# Redesigning a minibinder for ExbD

The target was the biopolymer transporter ExbD from Candidatus Desantisbacteria.

Target sequence: MITAPLMMQPIMEVKLPKAVTVEGEEKENITVTIAMNGKIAVNEKEVTWGNFPAELTERIKRSTDKFVIIRADENASHGEMLKVMRIARDAGAKKQTIATEQKTK

Starting minibinder: SEEVLKNFSKPVQKLLREGIPLVEKEFENPSPEAEKKVTKLAKKVKKKTGLSEMEVLAIILILGFQRYMNR

Predicted starting complex, target first:
């Protein structure tokens, strides 16, 4: 098994029972949320796309695990996801994953 | 890195792997051509698996990212 960069299989578990809850994130995890209105947040702090790289870099610098979880609204664009992933890589993230919310329908 | 693929049939695994080099290219530089091809792949996998297009896209992006980081 090739585990470096140790990106997990995390998003596939989104469709698995109970593995898709976004609750229970650790306090040291860094969560980037991409919303459909072009808004972006780092943890619970909404930031502009212009400020996002600096905010993410500061959070990664303080983090022991340097693990970035990208929460994507179902309408997040392909380009926005890649932009976040590139910025996180350049900011020093050691691991990244993408999580989607699962809704009961 | 490729353990997620084992959850899928062999034809679906092939489609997901086709996205890996495209995503690697997108990580090097933005590429509208590569983005379009990845989107097309995601739609094909959605039809075969019942996953949402976003879920498939996320799988392909992570697989490609893992390959990119191991270069």
């Amino acid at each position: 098994m090739i585990t470096a960069p140790l990106m997990m299989q995390p998003i596939m578990e989104v469709k698995l029972p109970k593995a898709v809850t976004v609750e229970g994130e650790e306090k040291e995890n860094i969560t980037v949320t991409i919303a459909m209105n072009g808004k972006i947040a780092v943890n619970e702090k909404e930031v502009t796309w212009g400020n996002f790289p600096a905010e993410l870099t500061e959070r990664i610098k303080r983090s022991t695990d340097k693990f970035v979880i990208i929460r994507a609204d179902e309408n997040a664009s392909h380009g926005e996801m890649l932009k976040v992933m590139r910025i996180a890589r350049d900011a020093g993230a050691k691991k990244q994953t993408i999580a989607t919310e699962q809704k009961t329908k | 890195s490729e353990e997620v693929l084992k959850n899928f049939s062999k034809p679906v695994q092939k489609l997901l792997r086709e996205g890996i080099p495209l995503v690697e290219k997108e990580f090097e530089n933005p590429s509208p051509e590569a983005e379009k091809k990845v989107t097309k792949l995601a739609k094909k996998v959605k039809k075969k698996t019942g996953l949402s297009e976003m879920e498939v896209l996320a799988i392909i992006l992570i697989l490609g990212f893992q390959r990119y980081m191991n270069r």

All structures and binding outcomes here were computed by a predictive model, and none was measured experimentally.

## Step 1: F8Y/A58V

Binder loop residue F8 had no stable target contact, while A58 in helix 4 lay against target I98. The pair was predicted to be tolerated without gain, so the starting design remained the current lead. Y8 hydrogen-bonded to the backbone of target V20 and V58 reached target P17, but the binder shifted and shed other contacts, perhaps cancelling any benefit.

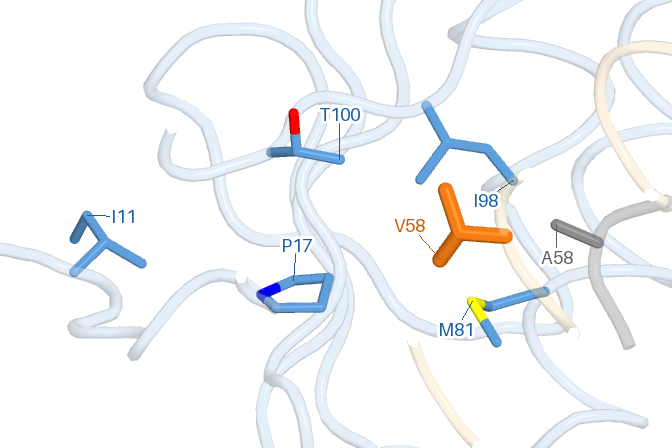
A58V near target I11, P17 and I98, with the old side chain gray, the new one orange and target residues blue. Each close-up shows one of several predicted models, with close polar atoms joined by dashes; only those that persist from model to model count as bonds in the text.

## Step 2: L61H/F65V

In binder helix 4, L61 touched target M81, L82, M85 and I98, and F65 touched target M85 and Q96. The variant scored about level with the current lead and was not kept. H61 hydrogen-bonded to target H78 but left L82 and I98, while V65 retained only M85. The new polar bond may have offset the lost packing.

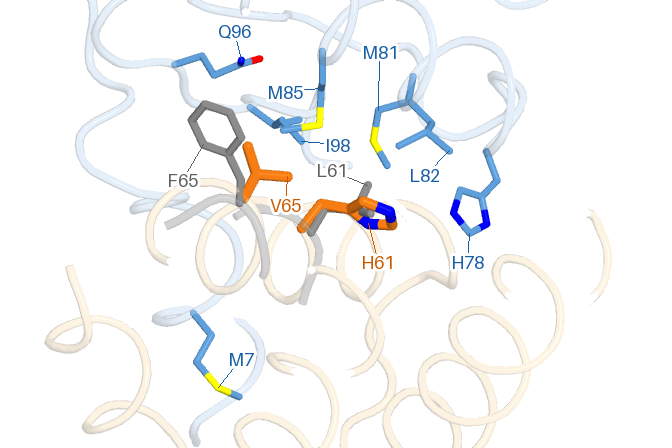
L61H/F65V among target H78, M81, M85 and Q96.

## Step 3: Q66F/M69N

Further along helix 4, Q66 grazed target A4 and P5, and M69 had no regular partner. The substitutions were computed to be unfavorable. F66 found no lasting contact, while N69 met target R89. An unused aromatic ring may have been a liability, though the contacts offer no clear explanation.

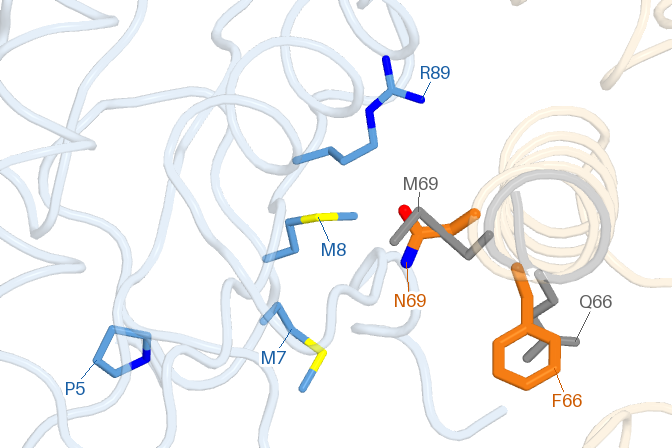
Q66F/M69N with target P5, M7, M8 and R89.

## Step 4: N7Q/E28D

Neither N7 in binder helix 1 nor E28 in helix 2 consistently touched the target. The modelled interaction got stronger, and this design became the current lead. Q7 remained unengaged, but D28 formed a salt bridge with target R89 as the binder repositioned. The shorter acid probably placed its charge better, although neither substitution was tested alone.

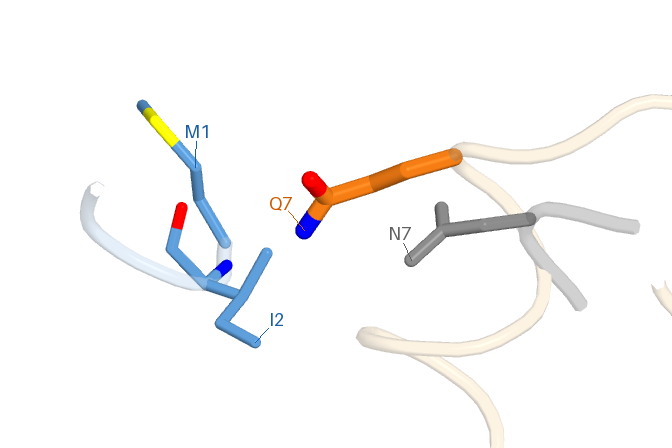
N7Q with target M1 and I2.

## Step 5: N29H/F65D

Binder loop residue N29 had no persistent contact, whereas F65 rested against target M85 and Q96. This variant scored far below the current lead. Neither new residue engaged the target, and binder Y68 lost its hydrogen bond to target R89. Aspartate is costly to bury, so it likely made a poor replacement for a ring beside methionine.

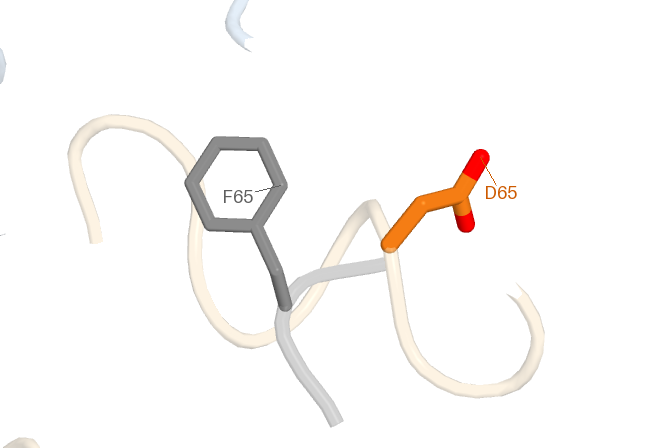
F65D, with the old binder overlaid on the new pose and no target residue near enough to draw.

## Step 6: V38N/A58M

V38 in binder helix 3 leaned on target H78, and A58 sat against target I98. Together the substitutions were predicted to be strongly damaging. N38 only brushed H78, while M58 kept I98 and added target P17. Losing nonpolar support for the histidine, or wedging a long side chain into the interface, could explain the result.

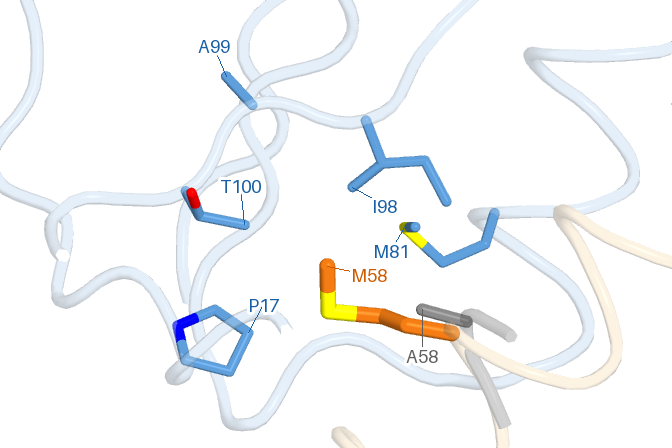
A58M near target P17, M81 and I98.

## Step 7: E35Y/L57V

E35 in helix 3 and L57 in helix 4 both contacted target H78, and the leucine also reached target M81. The result was a much poorer predicted binder. Y35 hydrogen-bonded to H78, but binder E26 lost its own bond to that residue, binder V38 lost contact with it, and V57 fell short of M81. The bulky tyrosine may have disrupted the arrangement around the histidine.

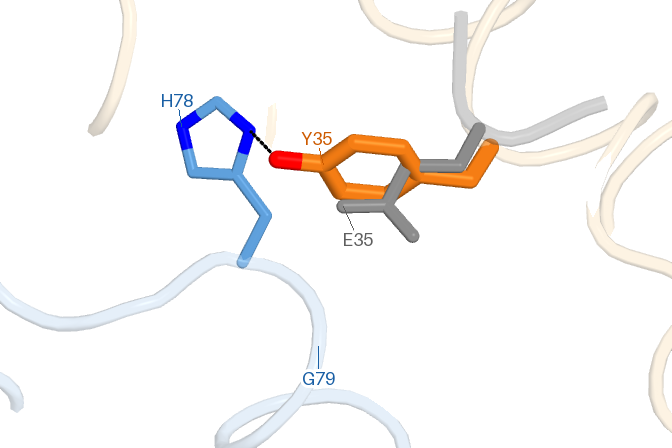
E35Y beside target H78 and G79.

## Step 8: L57A/Y68E

L57 spanned target H78 and M81, while Y68, also in helix 4, lay against target R89 and hydrogen-bonded to it. The modelled interaction became much weaker. A57 kept only H78, and E68 made no stable contact. An opposite charge was apparently not enough to hold the arginine from this position, although the trimmed leucine may also have mattered.

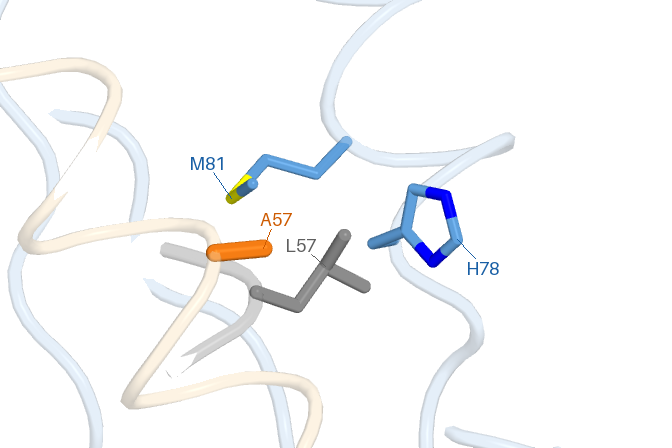
L57A beside target H78 and M81.

## Step 9: F65Y

This single substitution added a hydroxyl to the binder ring that touched target M85 and Q96. It was computed to be highly favorable and joined the current lead. Y65 kept both partners, and contacts appeared elsewhere along helix 4, with E55, I59 and L61 meeting target T100, I11 and L82 respectively. Tyrosine may suit this border between nonpolar and polar surface, but no new hydrogen bond explained the size of the gain.

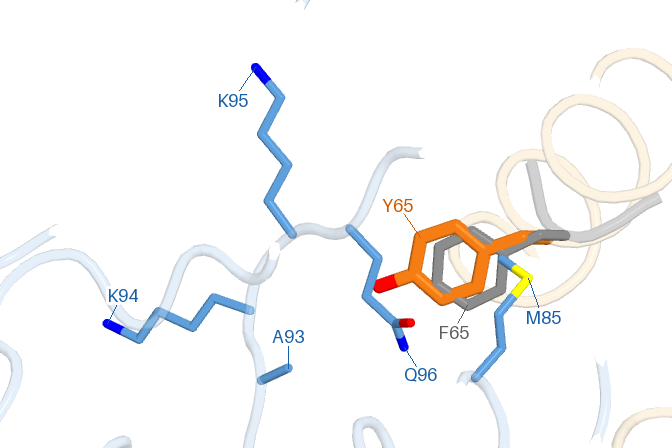
F65Y with target M85, K94, K95 and Q96.

## Step 10: E26L/V38T

E26 in binder helix 2 hydrogen-bonded to target H78 and touched L82, while V38 flanked the same histidine. The pair scored well below the current lead. L26 retained only L82, T38 disengaged, and binder E35 also lost H78. Leucine's side chain cannot hydrogen-bond, which probably helped loosen this cluster.

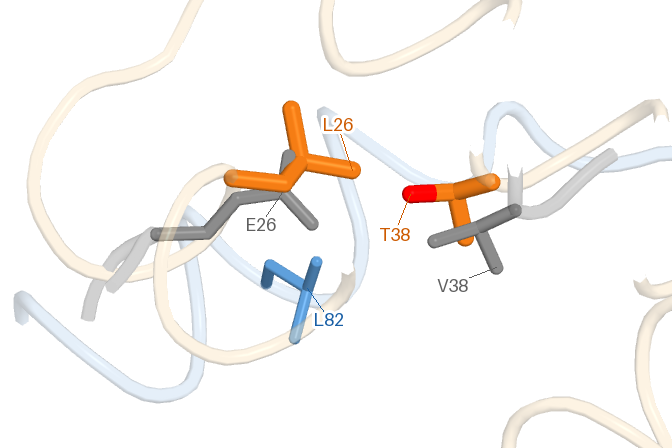
E26L/V38T with target L82, the old binder overlaid on the new pose.

## Step 11: I62T

I62 in binder helix 4 nestled against target M12, T97 and I98. Replacing it was predicted to be severely damaging. T62 held none of those contacts, and the binder moved, with its E55 leaving target T100 for P17, K18 and A19. This lone substitution suggests that the target's strand needs a larger, more hydrophobic partner than threonine.

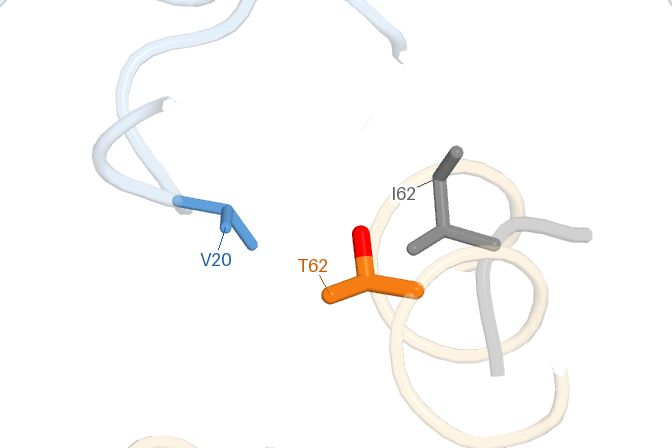
I62T with target V20, the old binder overlaid on the new pose.

## Step 12: A58Q/L61F

Binder A58 and L61 shared target I98, with the leucine also touching target M81 and L82. Enlarging both was computed to be very unfavorable. Q58 added target I11, and F61 traded I98 for target H78 and M85, while binder M54 and E55 lost target T100. The extra bulk may have kept helix 4 from seating closely.

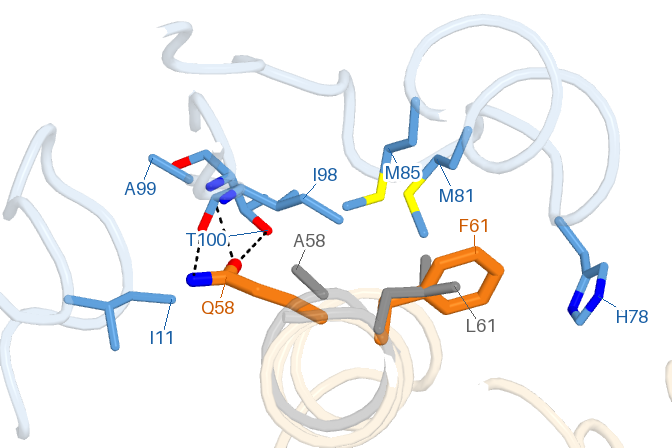
A58Q/L61F among target I11, H78, M81, M85 and I98.

## Step 13: P30D

P30, in the loop after binder helix 2, rested on target L82 and R86. With aspartate there, the modelled interaction weakened sharply. D30 formed a salt bridge with R86 but left L82, and the bridge between binder D28 and target R89 disappeared. Proline's rigid, nonpolar ring probably both covered the leucine and held neighboring binder residues in place.

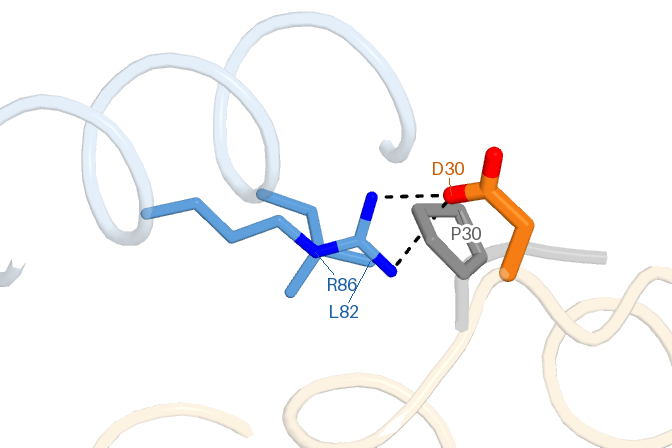
P30D beside target L82 and R86.

## Step 14: F8Q/E35Y

Binder F8 had no regular target partner, and E35 bordered target H78. This combination made a far poorer predicted binder. Q8 stayed unengaged, while Y35 spread across target H78, G79 and L82, and binder P30 lost L82. Tyrosine may again have intruded on its neighbors, though removing F8 could also have disturbed the binder's own fold.

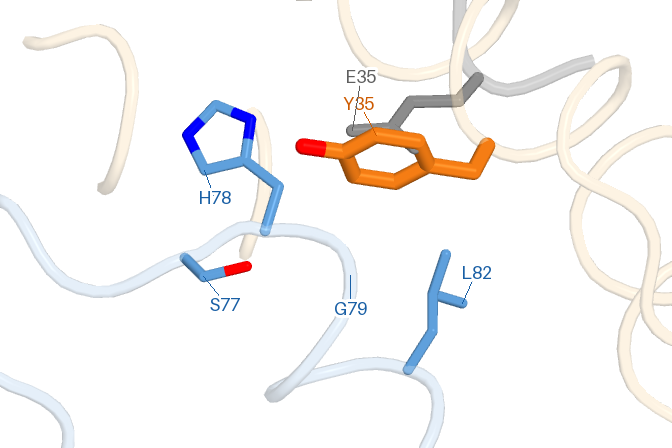
E35Y with target S77, H78, G79 and L82.

## Step 15: F27M/Y65Q

F27 in helix 2 covered target L82, M85 and R86 and made backbone hydrogen bonds with R86 and R89. Binder Y65 touched target M85 and Q96. The variant fell far below the current lead. M27 kept only M85, while Q65 left it, touching target K95 and hydrogen-bonding to the Q96 backbone. Flexible chains likely could not replace the broad rings over this hydrophobic patch.

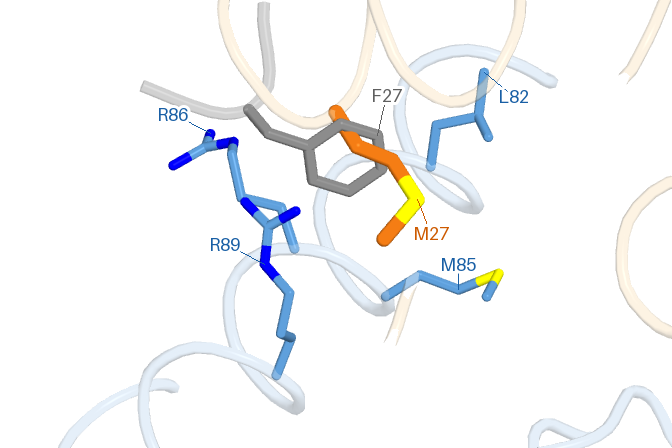
F27M with target L82, M85, R86 and R89.

## Step 16: M54V/L57H

In binder helix 4, M54 contacted target A72, E74, M81 and T100, while L57 by now only skimmed target H78 and M81. The pair was predicted to be advantageous and was carried into the current lead. V54 settled against target D73, E74 and M81. H57 touched and hydrogen-bonded to target H78, which binder L61 now also reached. A polar partner plausibly served that histidine better than a loose leucine, but the valine's share cannot be separated.

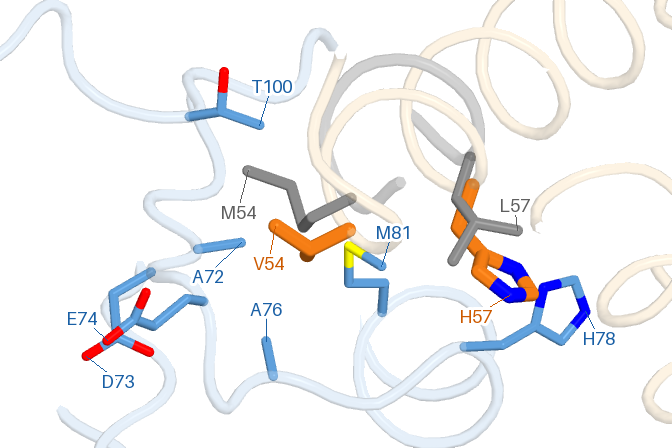
M54V/L57H among target D73, E74, H78 and M81.

## Step 17: Q7N/D28N

Binder Q7 had no lasting target contact, while D28 paired with target R89. The substitutions were computed to be strongly unfavorable. N7 remained unengaged, and N28 lost the salt bridge, merely grazing target R86. Asparagine resembles aspartate in size but is neutral, so the missing charge is the likeliest cause.

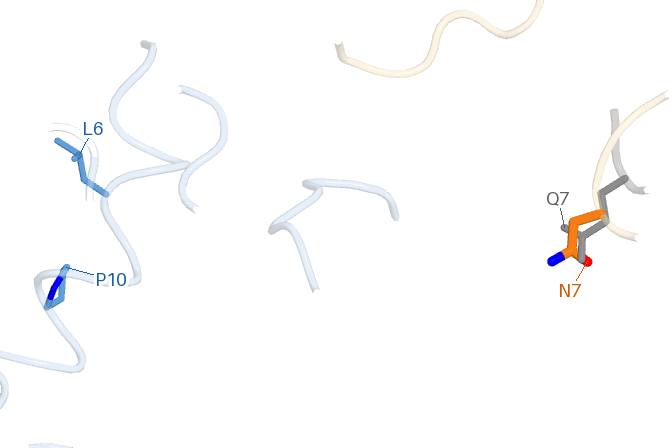
Q7N with target L6 and P10.

## The final design: N7Q/E28D/M54V/L57H/F65Y

The best design came from step 16 and included the substitutions kept in steps 4 and 9. It was a far better predicted binder than the start, with a confidently modelled interface.

Final sequence: SEEVLKQFSKPVQKLLREGIPLVEKEFDNPSPEAEKKVTKLAKKVKKKTGLSEVEVHAIILILGYQRYMNR

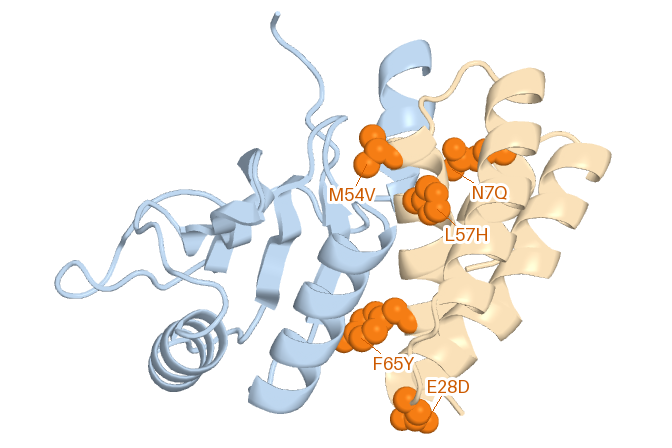
The whole final complex, with the target pale blue, the binder pale orange and side chains that differ from the start as orange spheres.

## What ExbD wants from a binder

The predictions favored hydrophobic cover over the target's helical M81, L82 and M85 and its strand residues T97 and I98. Binder F27, P30, A58, L61 and I62 supplied it, and single substitutions supported keeping proline at 30 and isoleucine at 62. At binder position 65, facing target M85 and Q96, tyrosine was clearly preferred to phenylalanine.

Around that patch, the favored designs had well-placed polar partners. Target H78 hydrogen-bonded with binder E26 and H57 and was flanked by binder E35 and V38, while the compact binder V54 lay against target M81. Target R89 paired with a short acid at binder position 28 and a tyrosine at 68. These preferences are less certain because they came from paired substitutions.

The predictions argued against threonine at binder position 62 and aspartate at 30. They also disfavored combinations that put long side chains at 58, tyrosine at 35, polar residues at 38, small nonpolar residues at 57, or aspartate or glutamine at 65. A new hydrogen bond or salt bridge was often a poor trade when it displaced existing contacts.